# Reshaping a nanobody against a VapC family toxin

The target was a VapC family toxin from a type II toxin-antitoxin system of an Alphaproteobacteria bacterium. The site combined a short helix near its C-terminus with neighboring loops. Nothing was measured in a laboratory: every structure and every effect described here was computed.

Target sequence: MNYLLDTHILLSALYDDAQLSSDVRAALTSPDHRFFVSHASLWEISLQQQQGRLDYDPDFYALLERTNLNQLPIDLRHIAGTAALPPMHKDPFDRMLVAQAAAEGMVIVTDDVRLSLYDVPLLRN

Starting nanobody sequence: QVQLVESGGGLVQAGGSLRLSCAASGFDIGLHPMYWYRQAPGKEREWVAAISPSGDYMEYADSVKGRFTISRDNAKNTVYLQMNSLKPEDTAVYYCYVFVNGQYWGQGTQVTVSA

Here is the predicted structure of the unmutated complex.
């Protein structure tokens, strides 16, 4: 199974493991699964740090590299896919994650019930 | 083939209520989020409401929040829109919508709210 972490789940996996559910934790430790982090989530984190909404960690990328998380670049199919989504949710980062998951056949790991309004599979945290 | 058929529209006085139905065929609505849109004369089609596949989460446009309720009966393959406290501004053709490997719209049902 290929999983795409939302930004909150990524930060929990890196900094606060206690916030992960037992199902998510079990999935993260299984050799049968691949885990991805979108460049949209990395961009969102950078913006939140610049805005003072998230503490800056100079070791963030070193920490990320020690994981087995695969990076998922944004491409034109992903960008075009955001325009096809219903216009109800305005967060551009969540919309990009939905578009990427749909294009790549991935399951989004999230605790945000708002993503259930999109036609993509979810693993609820 | 995917089809959506809306019904339940009509003429109603301001402050009144209507219940719209969207009967789906050619797919299982229990696997998909479902949506209502509307289009007033001379205006672009606008989103009204959305409901998750299980029906446990719903969202509404600000203009209808607190007055409209979206629901589903997956056993009947049908989505509903309960419209209360109707205003003349709610006058529009109402469309059911789903994405099932492509965009699908119903033919629409006219709702007219008189002052």
């Amino acid at each position: 199974m290929n999983y795409l972490l939302d930004t909150h789940i990524l930060l929990s996996a890196l900094y606060d493991d206690a916030q992960l559910s037992s199902d998510v934790r079990a999935a993260l430790t299984s050799p049968d699964h691949r885990f991805f982090v979108s460049h949209a989530s990395l961009w969102e984190i950078s913006l939140q740090q610049q805005q003072g909404r998230l503490d800056y960690d100079p070791d963030f990328y070193a920490l990320l590299e020690r994981t087995n998380l695969n990076q998922l670049p944004i491409d034109l199919r992903h960008i075009a896919g955001t325009a096809a989504l219903p216009p109800m949710h305005k967060d551009p980062f969540d919309r990009m994650l939905v578009a990427q998951a749909a294009a790549e056949g991935m399951v989004i790991v999230t605790d945000d019930v708002r993503l259930s309004l999109y036609d993509v599979p979810l693993l609820r945290n | 083939q995917v089809q959506l058929v809306e019904s339940g529209g009509g003429l109603v006085q301001a402050g009144g209520s209507l219940r719209l139905s969207c009967a789906a065929s050619g797919f299982d609505i229990g696997l998909h989020p479902m949506y209502w849109y509307r289009q007033a004369p001379g205006k672009e089609r606008e989103w009204v409401a959305a409901i998750s596949p299980s029906g446990d989460y719903m969202e509404y446009a600000d203009s209808v929040k607190g007055r409209f309720t979206i629901s589903r009966d997956n056993a009947k393959n049908t989505v509903y829109l309960q419209m209360n406290s109707l205003k003349p501004e709610d006058t529009a053709v109402y469309y059911c919508y789903v994405f099932v490997n492509g965009q699908y719209w119903g033919q629409g049902t006219q709702v007219t709210v008189s002052a």

Numbering runs sequentially along each chain, not by an antibody scheme. The target's helix supplied V113, R114, S116 and L117, and its loops supplied P86, P87, M88, Y118 and D119. The binder reached these through P33 and Y35 in CDR1, W47 in the framework, and A50, S52, Y57 and E59 in CDR2. Each step was compared with the baseline, the best design up to that point.

## Step 1: P33H/Y35T/S52V

P33H/Y35T/S52V was predicted to be severely damaging. In the baseline, P33 lay against target L117 and D119, and S52 against target S116. Y35 rested on target P86 and M88 and hydrogen-bonded to the L117 backbone. The variant had no reliable pose, so no single swap could be blamed, and the starting design remained the baseline.

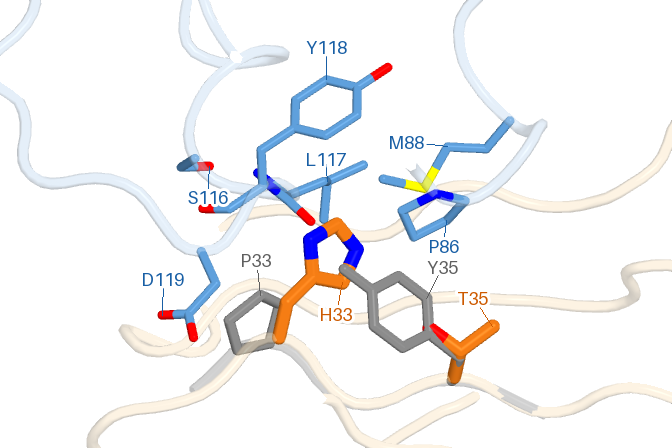
P33H/Y35T is overlaid on the earlier pose near target P86, M88, L117 and D119, with old side chains gray, new ones orange and target residues blue. Here and below, any dashes link polar atoms that lie close in one sampled model; the description keeps to bonds found in a majority of the models.

## Step 2: A50R

A50R was predicted to impair binding sharply. The methyl group of this CDR2 alanine had touched target L117, and with arginine the model could not settle on a complex. A long, charged side chain probably did not fit beside the leucine. Alanine stayed.

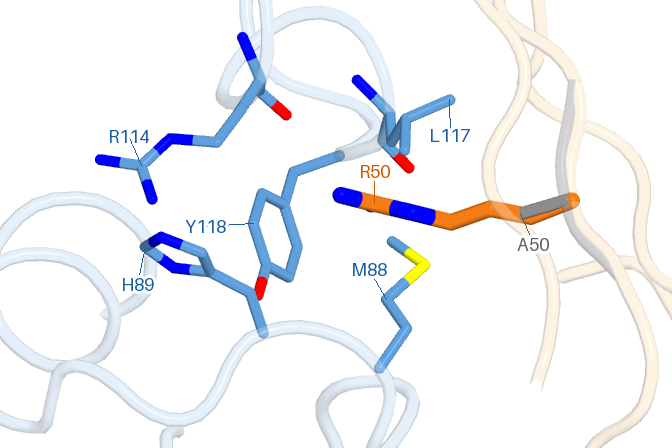
A50R is overlaid on the earlier pose near target M88, R114 and L117.

## Step 3: F99Y

F99Y, in CDR3, was predicted to be tolerated. Phenylalanine had only grazed target D119, whereas tyrosine lay against it. The closer contact brought no clear gain, and the swap was not kept.

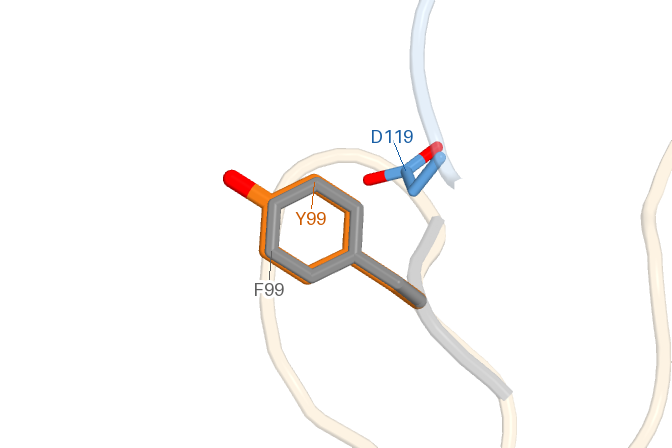
F99Y is shown beside target D119, with the old binder overlaid on the new pose.

## Step 4: Y57R/F99W

Y57R/F99W made a much poorer predicted binder and was discarded. Y57 had covered target V113, R114 and L117, while F99 sat at the edge of target D119. No dependable pose remained. Arginine may have been repelled by target R114, though the bulky tryptophan could also have been responsible.

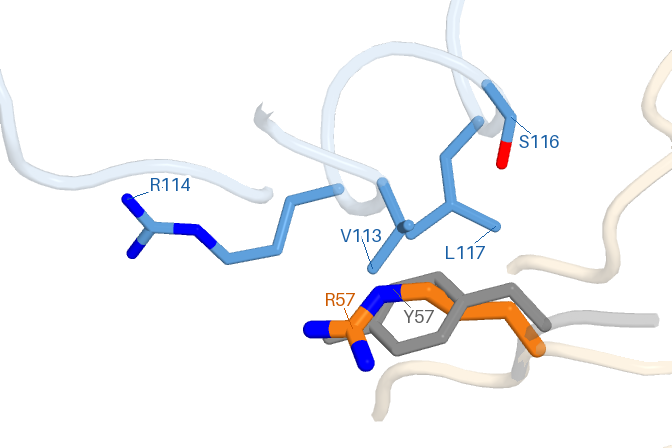
Y57R is shown with target V113, R114, S116 and L117.

## Step 5: E59V

With E59V, the nanobody was far less likely to bind, by the model. Glutamate had leaned on target L117, and the valine variant could not be placed with confidence. Although valine might seem a natural partner for leucine, its short, branched side chain perhaps lacked the necessary reach or polarity. Glutamate was retained.

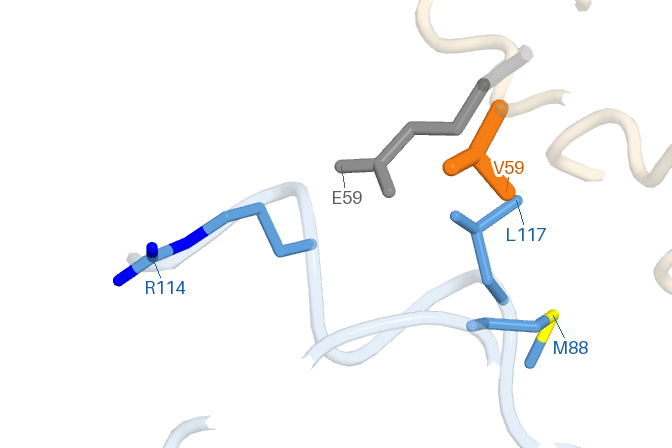
E59V is shown with target M88, R114 and L117.

## Step 6: H32N

H32N, in CDR1, was predicted to diminish binding and was dropped. Both histidine and asparagine made only glancing contact with target D119, so the contacts did not explain the loss.

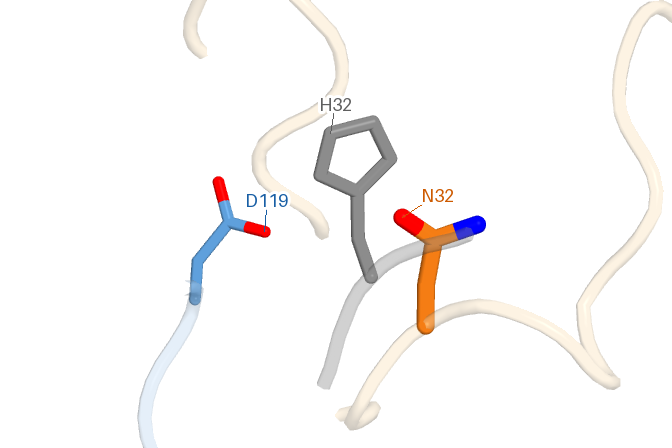
H32N is shown beside target D119.

## Step 7: Y35D/Y57P/F99N

The model predicted Y35D/Y57P/F99N to be highly damaging, and the baseline stood. The swaps removed aromatic rings from beside target P86 and M88, from the target's helix and from the edge of D119. No credible pose survived. Lost packing was a plausible cause, and proline may also have distorted CDR2.

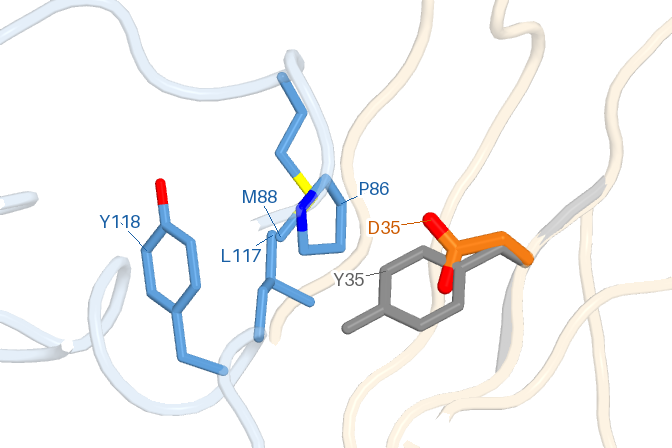
Y35D is overlaid on the earlier pose near target P86, M88, L117 and Y118.

## Step 8: P33I

P33I was predicted to impair binding greatly. Proline had nestled against target L117 and D119, but isoleucine gave no trustworthy complex. Since both are nonpolar, the position appeared to depend on proline's compact shape or its restraint of the backbone. Proline stayed.

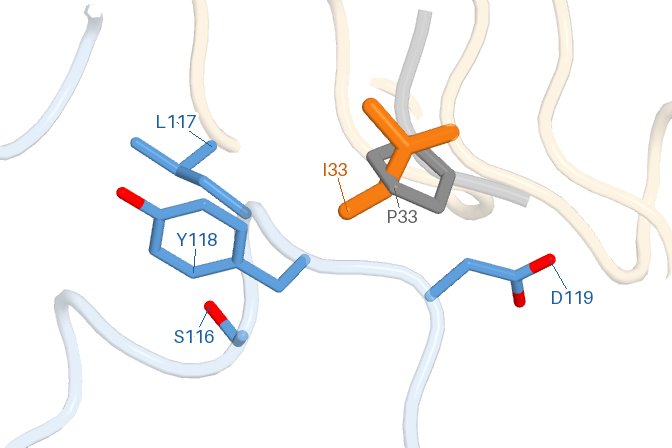
P33I is shown with target S116, L117, Y118 and D119.

## Step 9: P33L/I51M/D56Y

P33L/I51M/D56Y was also a far poorer predicted binder and was set aside. In CDR2, I51 had only brushed target L117, and D56 had no consistent target contact. The pose became uncertain. Given step 8, losing P33 was the likeliest cause, though it was not isolated here.

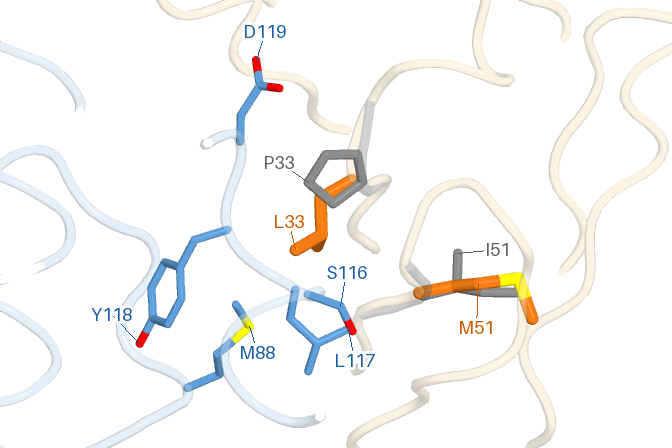
P33L/I51M is overlaid on the earlier pose near target M88, S116, L117 and D119.

## Step 10: S52N

S52N was predicted to improve binding. Serine had simply rested against target S116, whereas asparagine kept that contact and added a hydrogen bond to it. The amide's extra reach probably accounted for the gain, which came even though binder A50 lost contact with target L117. This variant became the baseline.

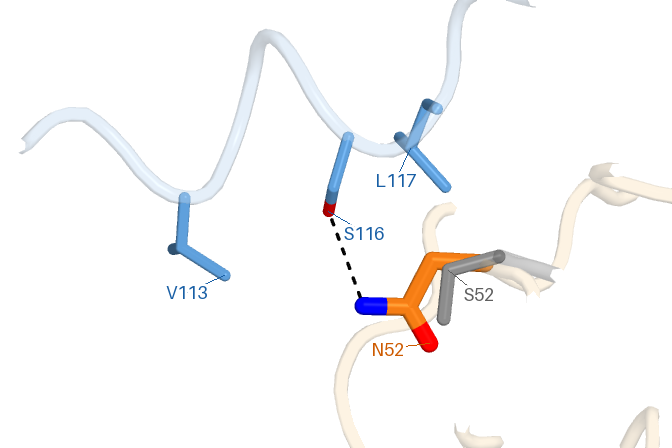
S52N is shown with target V113, S116 and L117.

## Step 11: P53H/Y57F/E59K

P53H/Y57F/E59K left the nanobody less likely to bind, by the model. Phenylalanine preserved tyrosine's contacts with target V113, R114 and L117. Lysine still touched target L117 and added a hydrogen bond to the M88 backbone, while CDR2 position 53 lost its faint contact with target S116. The contacts offered little explanation, although a positive charge near target R114 may have been unfavorable. None of the swaps was kept.

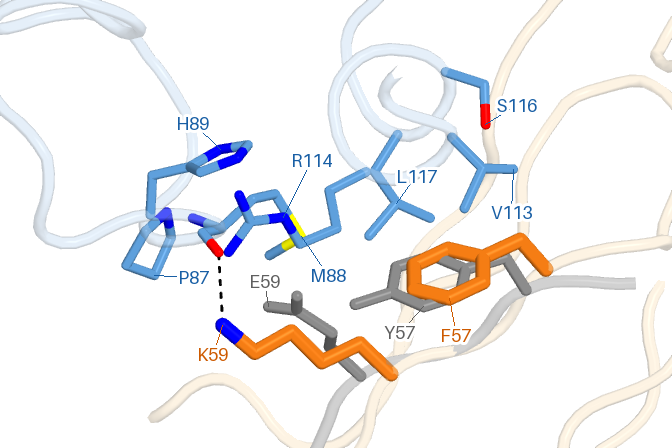
Y57F/E59K is shown with target M88, V113, R114 and L117.

## Step 12: P53A/Y57Q/M58T

P53A/Y57Q/M58T was predicted to be tolerated, with no clear gain or loss. Glutamine kept tyrosine's contacts with target V113 and L117 but not R114. A53 no longer brushed target S116, and T58 grazed target L117, which methionine had not. Binder N52 gained contact with that leucine as E59 lost it. An aromatic ring at position 57 thus seemed dispensable, but the baseline was unchanged.

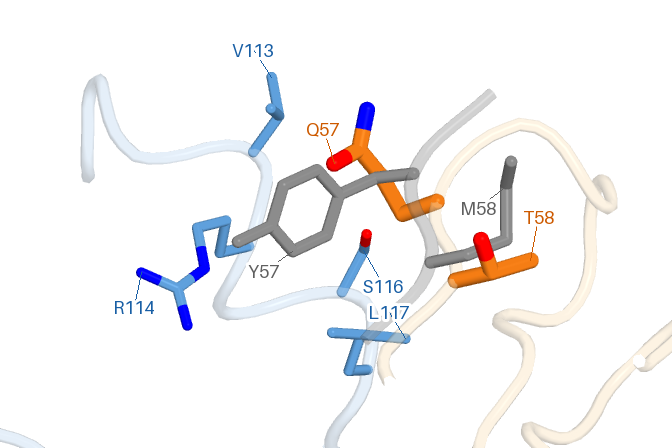
Y57Q/M58T is shown with target V113, R114, S116 and L117.

## Step 13: N52W

N52W was predicted to diminish binding drastically. Asparagine's hydrogen bond and close fit to target S116 gave way to an unresolved pose. The large indole ring probably crowded a spot suited to a small polar group, and asparagine was retained.

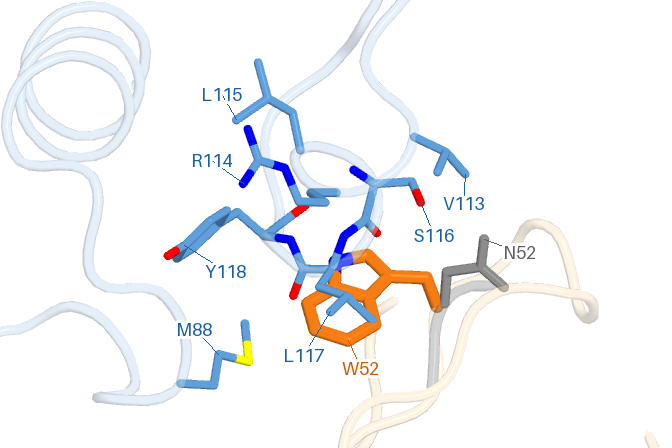
N52W is overlaid on the earlier pose near target V113, S116 and L117.

## Step 14: Y35V/P53L/F99L

Y35V/P53L/F99L was a poorer predicted binder and was not adopted. V35 only skimmed target P86, giving up tyrosine's contact with target M88 and its hydrogen bond to the L117 backbone. L53 lost proline's slight touch on target S116, and L99 grazed target D119 as phenylalanine had. The losses at position 35 were the most plausible cause.

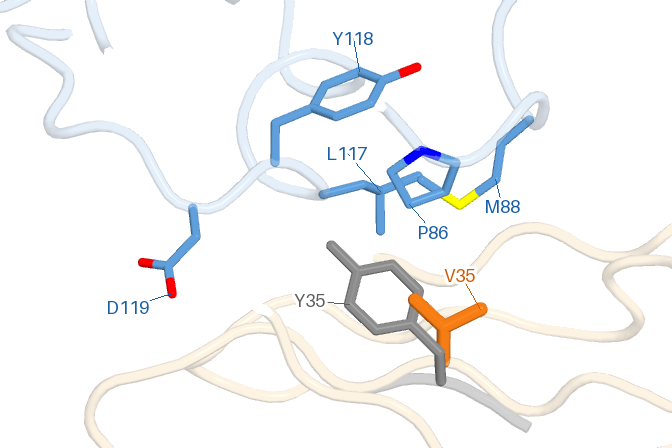
Y35V is shown with target P86, M88 and L117.

## Step 15: Y57Q/M58T/V100L

Y57Q/M58T/V100L was predicted to boost binding. Q57 and T58 made the same contacts as in step 12. In CDR3, V100 had scarcely reached target D119, but L100 hydrogen-bonded to it through the binder's backbone. Binder H32 also settled against D119, N52 gained target L117, and E59 shifted from L117 to target M88.

The comparison with step 12 pointed toward V100L, perhaps through a repositioning of CDR3, but that step had also included P53A, so the credit remained uncertain. All three swaps entered the baseline.

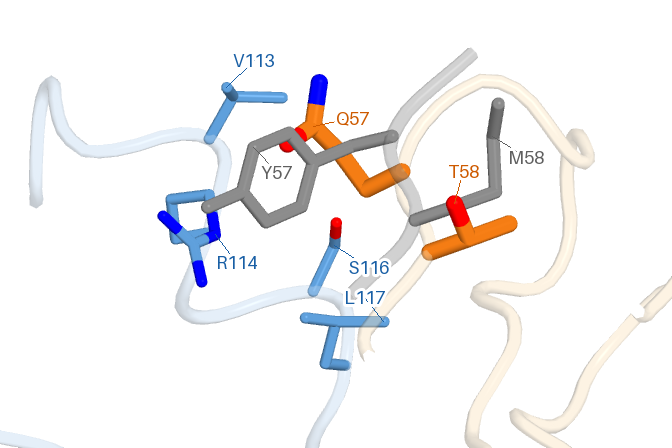
Y57Q/M58T is shown with target V113, R114, S116 and L117.

## Step 16: Y35Q/Q57W/E59I

Y35Q/Q57W/E59I was predicted to be very damaging and was discarded. In this baseline, E59 touched target M88 and formed a salt bridge with target R114, which isoleucine could not reproduce. The swaps also replaced Y35, hydrogen-bonded to the target's L117 backbone, and put a bulky ring where Q57 met target V113 and L117. With no reliable pose, these effects could not be separated.

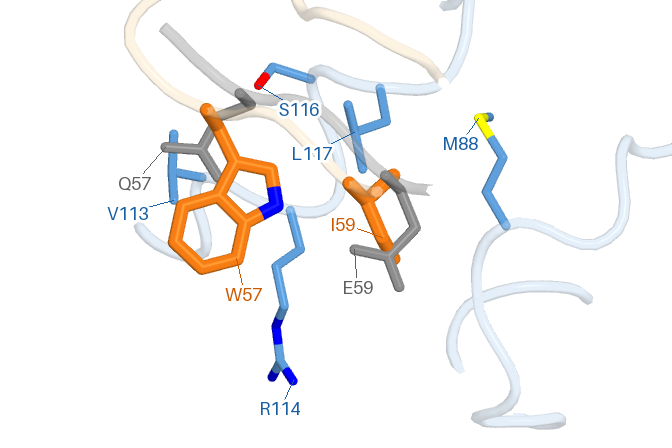
Q57W/E59I is shown with target M88, V113, R114 and L117.

## Step 17: I29F/F99T

I29F/F99T produced a better predicted binder and became the baseline. CDR1 position 29 had no consistent target contact with either side chain, and T99 lay against target D119, as F99 by then did. The contacts therefore did not explain the gain. A small polar residue might have suited the aspartate, or F29 might have supported CDR1, but neither swap was tested alone.

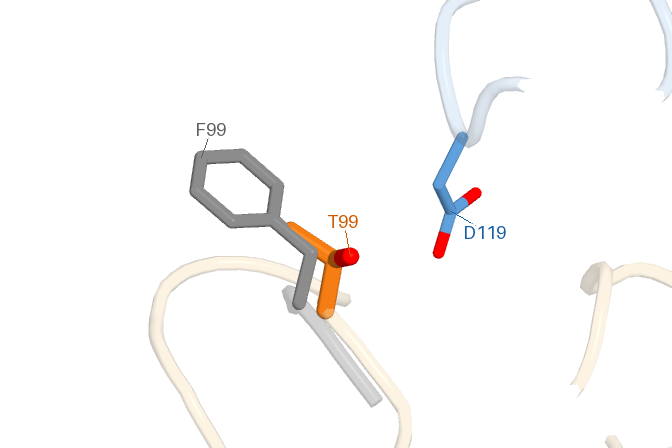
F99T is shown beside target D119.

## Step 18: P33M/T58K/L100R

P33M/T58K/L100R made binding much less likely, by the model, and was not kept. P33 had fitted against target L117, Y118 and D119, T58 had grazed L117, and the L100 backbone had bonded to D119. Although the new positive charges might have complemented that aspartate, no convincing pose emerged. Losing proline was again a likely contributor.

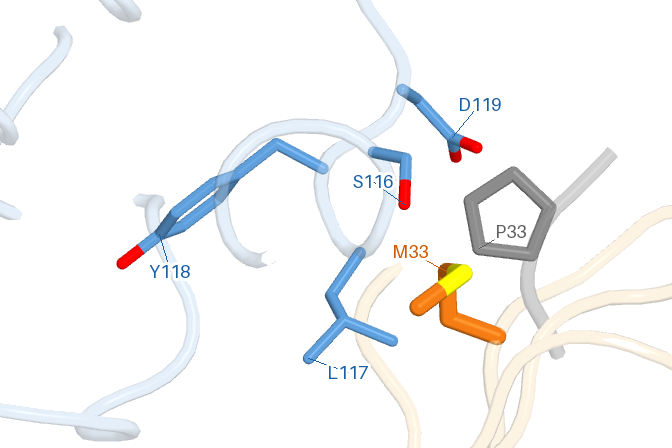
P33M is shown with target S116, L117, Y118 and D119.

## Step 19: Y35N/Q57N/E59T

Y35N/Q57N/E59T was predicted to impair binding severely, leaving the baseline in place. Each swap shortened a side chain that had reached the target: Y35 to P86, M88 and the L117 backbone, Q57 to V113 and L117, and E59 to M88. The model found no stable placement, possibly because the shorter residues left gaps.

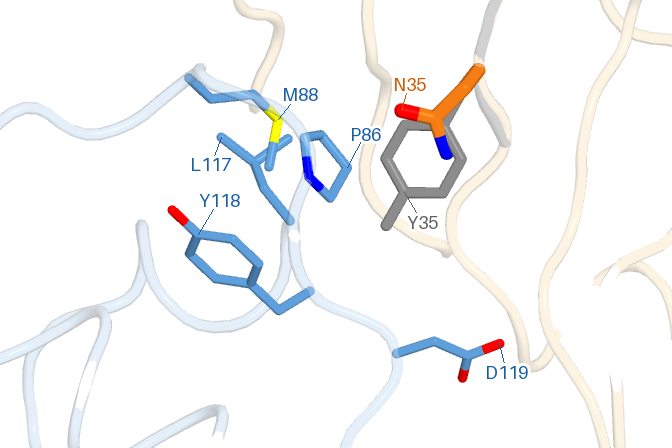
Y35N is overlaid on the earlier pose near target P86, M88 and L117.

## The resulting design

The best design came from step 17 and carried I29F/S52N/Y57Q/M58T/F99T/V100L. It was a far better predicted binder than the start, with a confidently modelled interface.

Final nanobody sequence: QVQLVESGGGLVQAGGSLRLSCAASGFDFGLHPMYWYRQAPGKEREWVAAINPSGDQTEYADSVKGRFTISRDNAKNTVYLQMNSLKPEDTAVYYCYVTLNGQYWGQGTQVTVSA

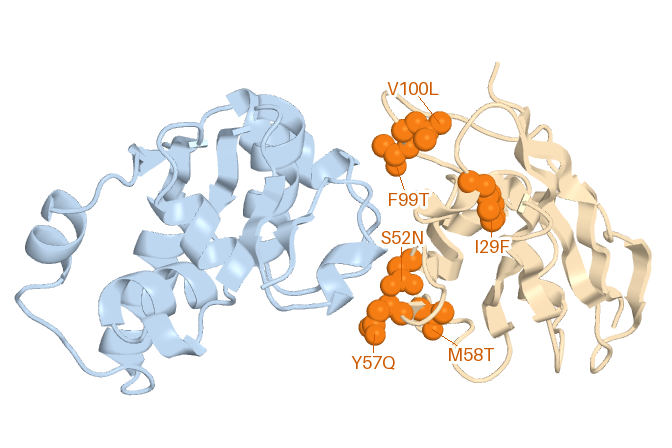
The final complex is shown with the target pale blue, the binder pale orange and side chains that differ from the start as orange spheres.

## What this target wants from a binder

The predictions favored close packing around target L117 and M88, supported by hydrogen bonds. Binder P33 fitted against target L117, Y118 and D119, and every variant lacking it fared much worse. Y35 spanned target P86 and M88 while bonding to the L117 backbone, and variants replacing it always lost ground, though all carried other swaps. W47, never varied, covered target P87 and M88.

In CDR2, the model favored small A50, finally beside target M88, and the amide of N52, hydrogen-bonded to target S116. Position 57 accepted tyrosine or glutamine against target V113 and L117, and position 59 did best with long, acidic glutamate. Target D119 was best met by a hydrogen bond from H32, contact from T99 and a backbone hydrogen bond from L100.

The predictions argued against replacing P33, shortening Y35, adding large side chains at 50 or 52, and placing beta-branched residues at 59. Extra contact alone did not guarantee a predicted gain, and the favored designs kept the P33 and Y35 core while adding hydrogen bonds to target S116 and D119.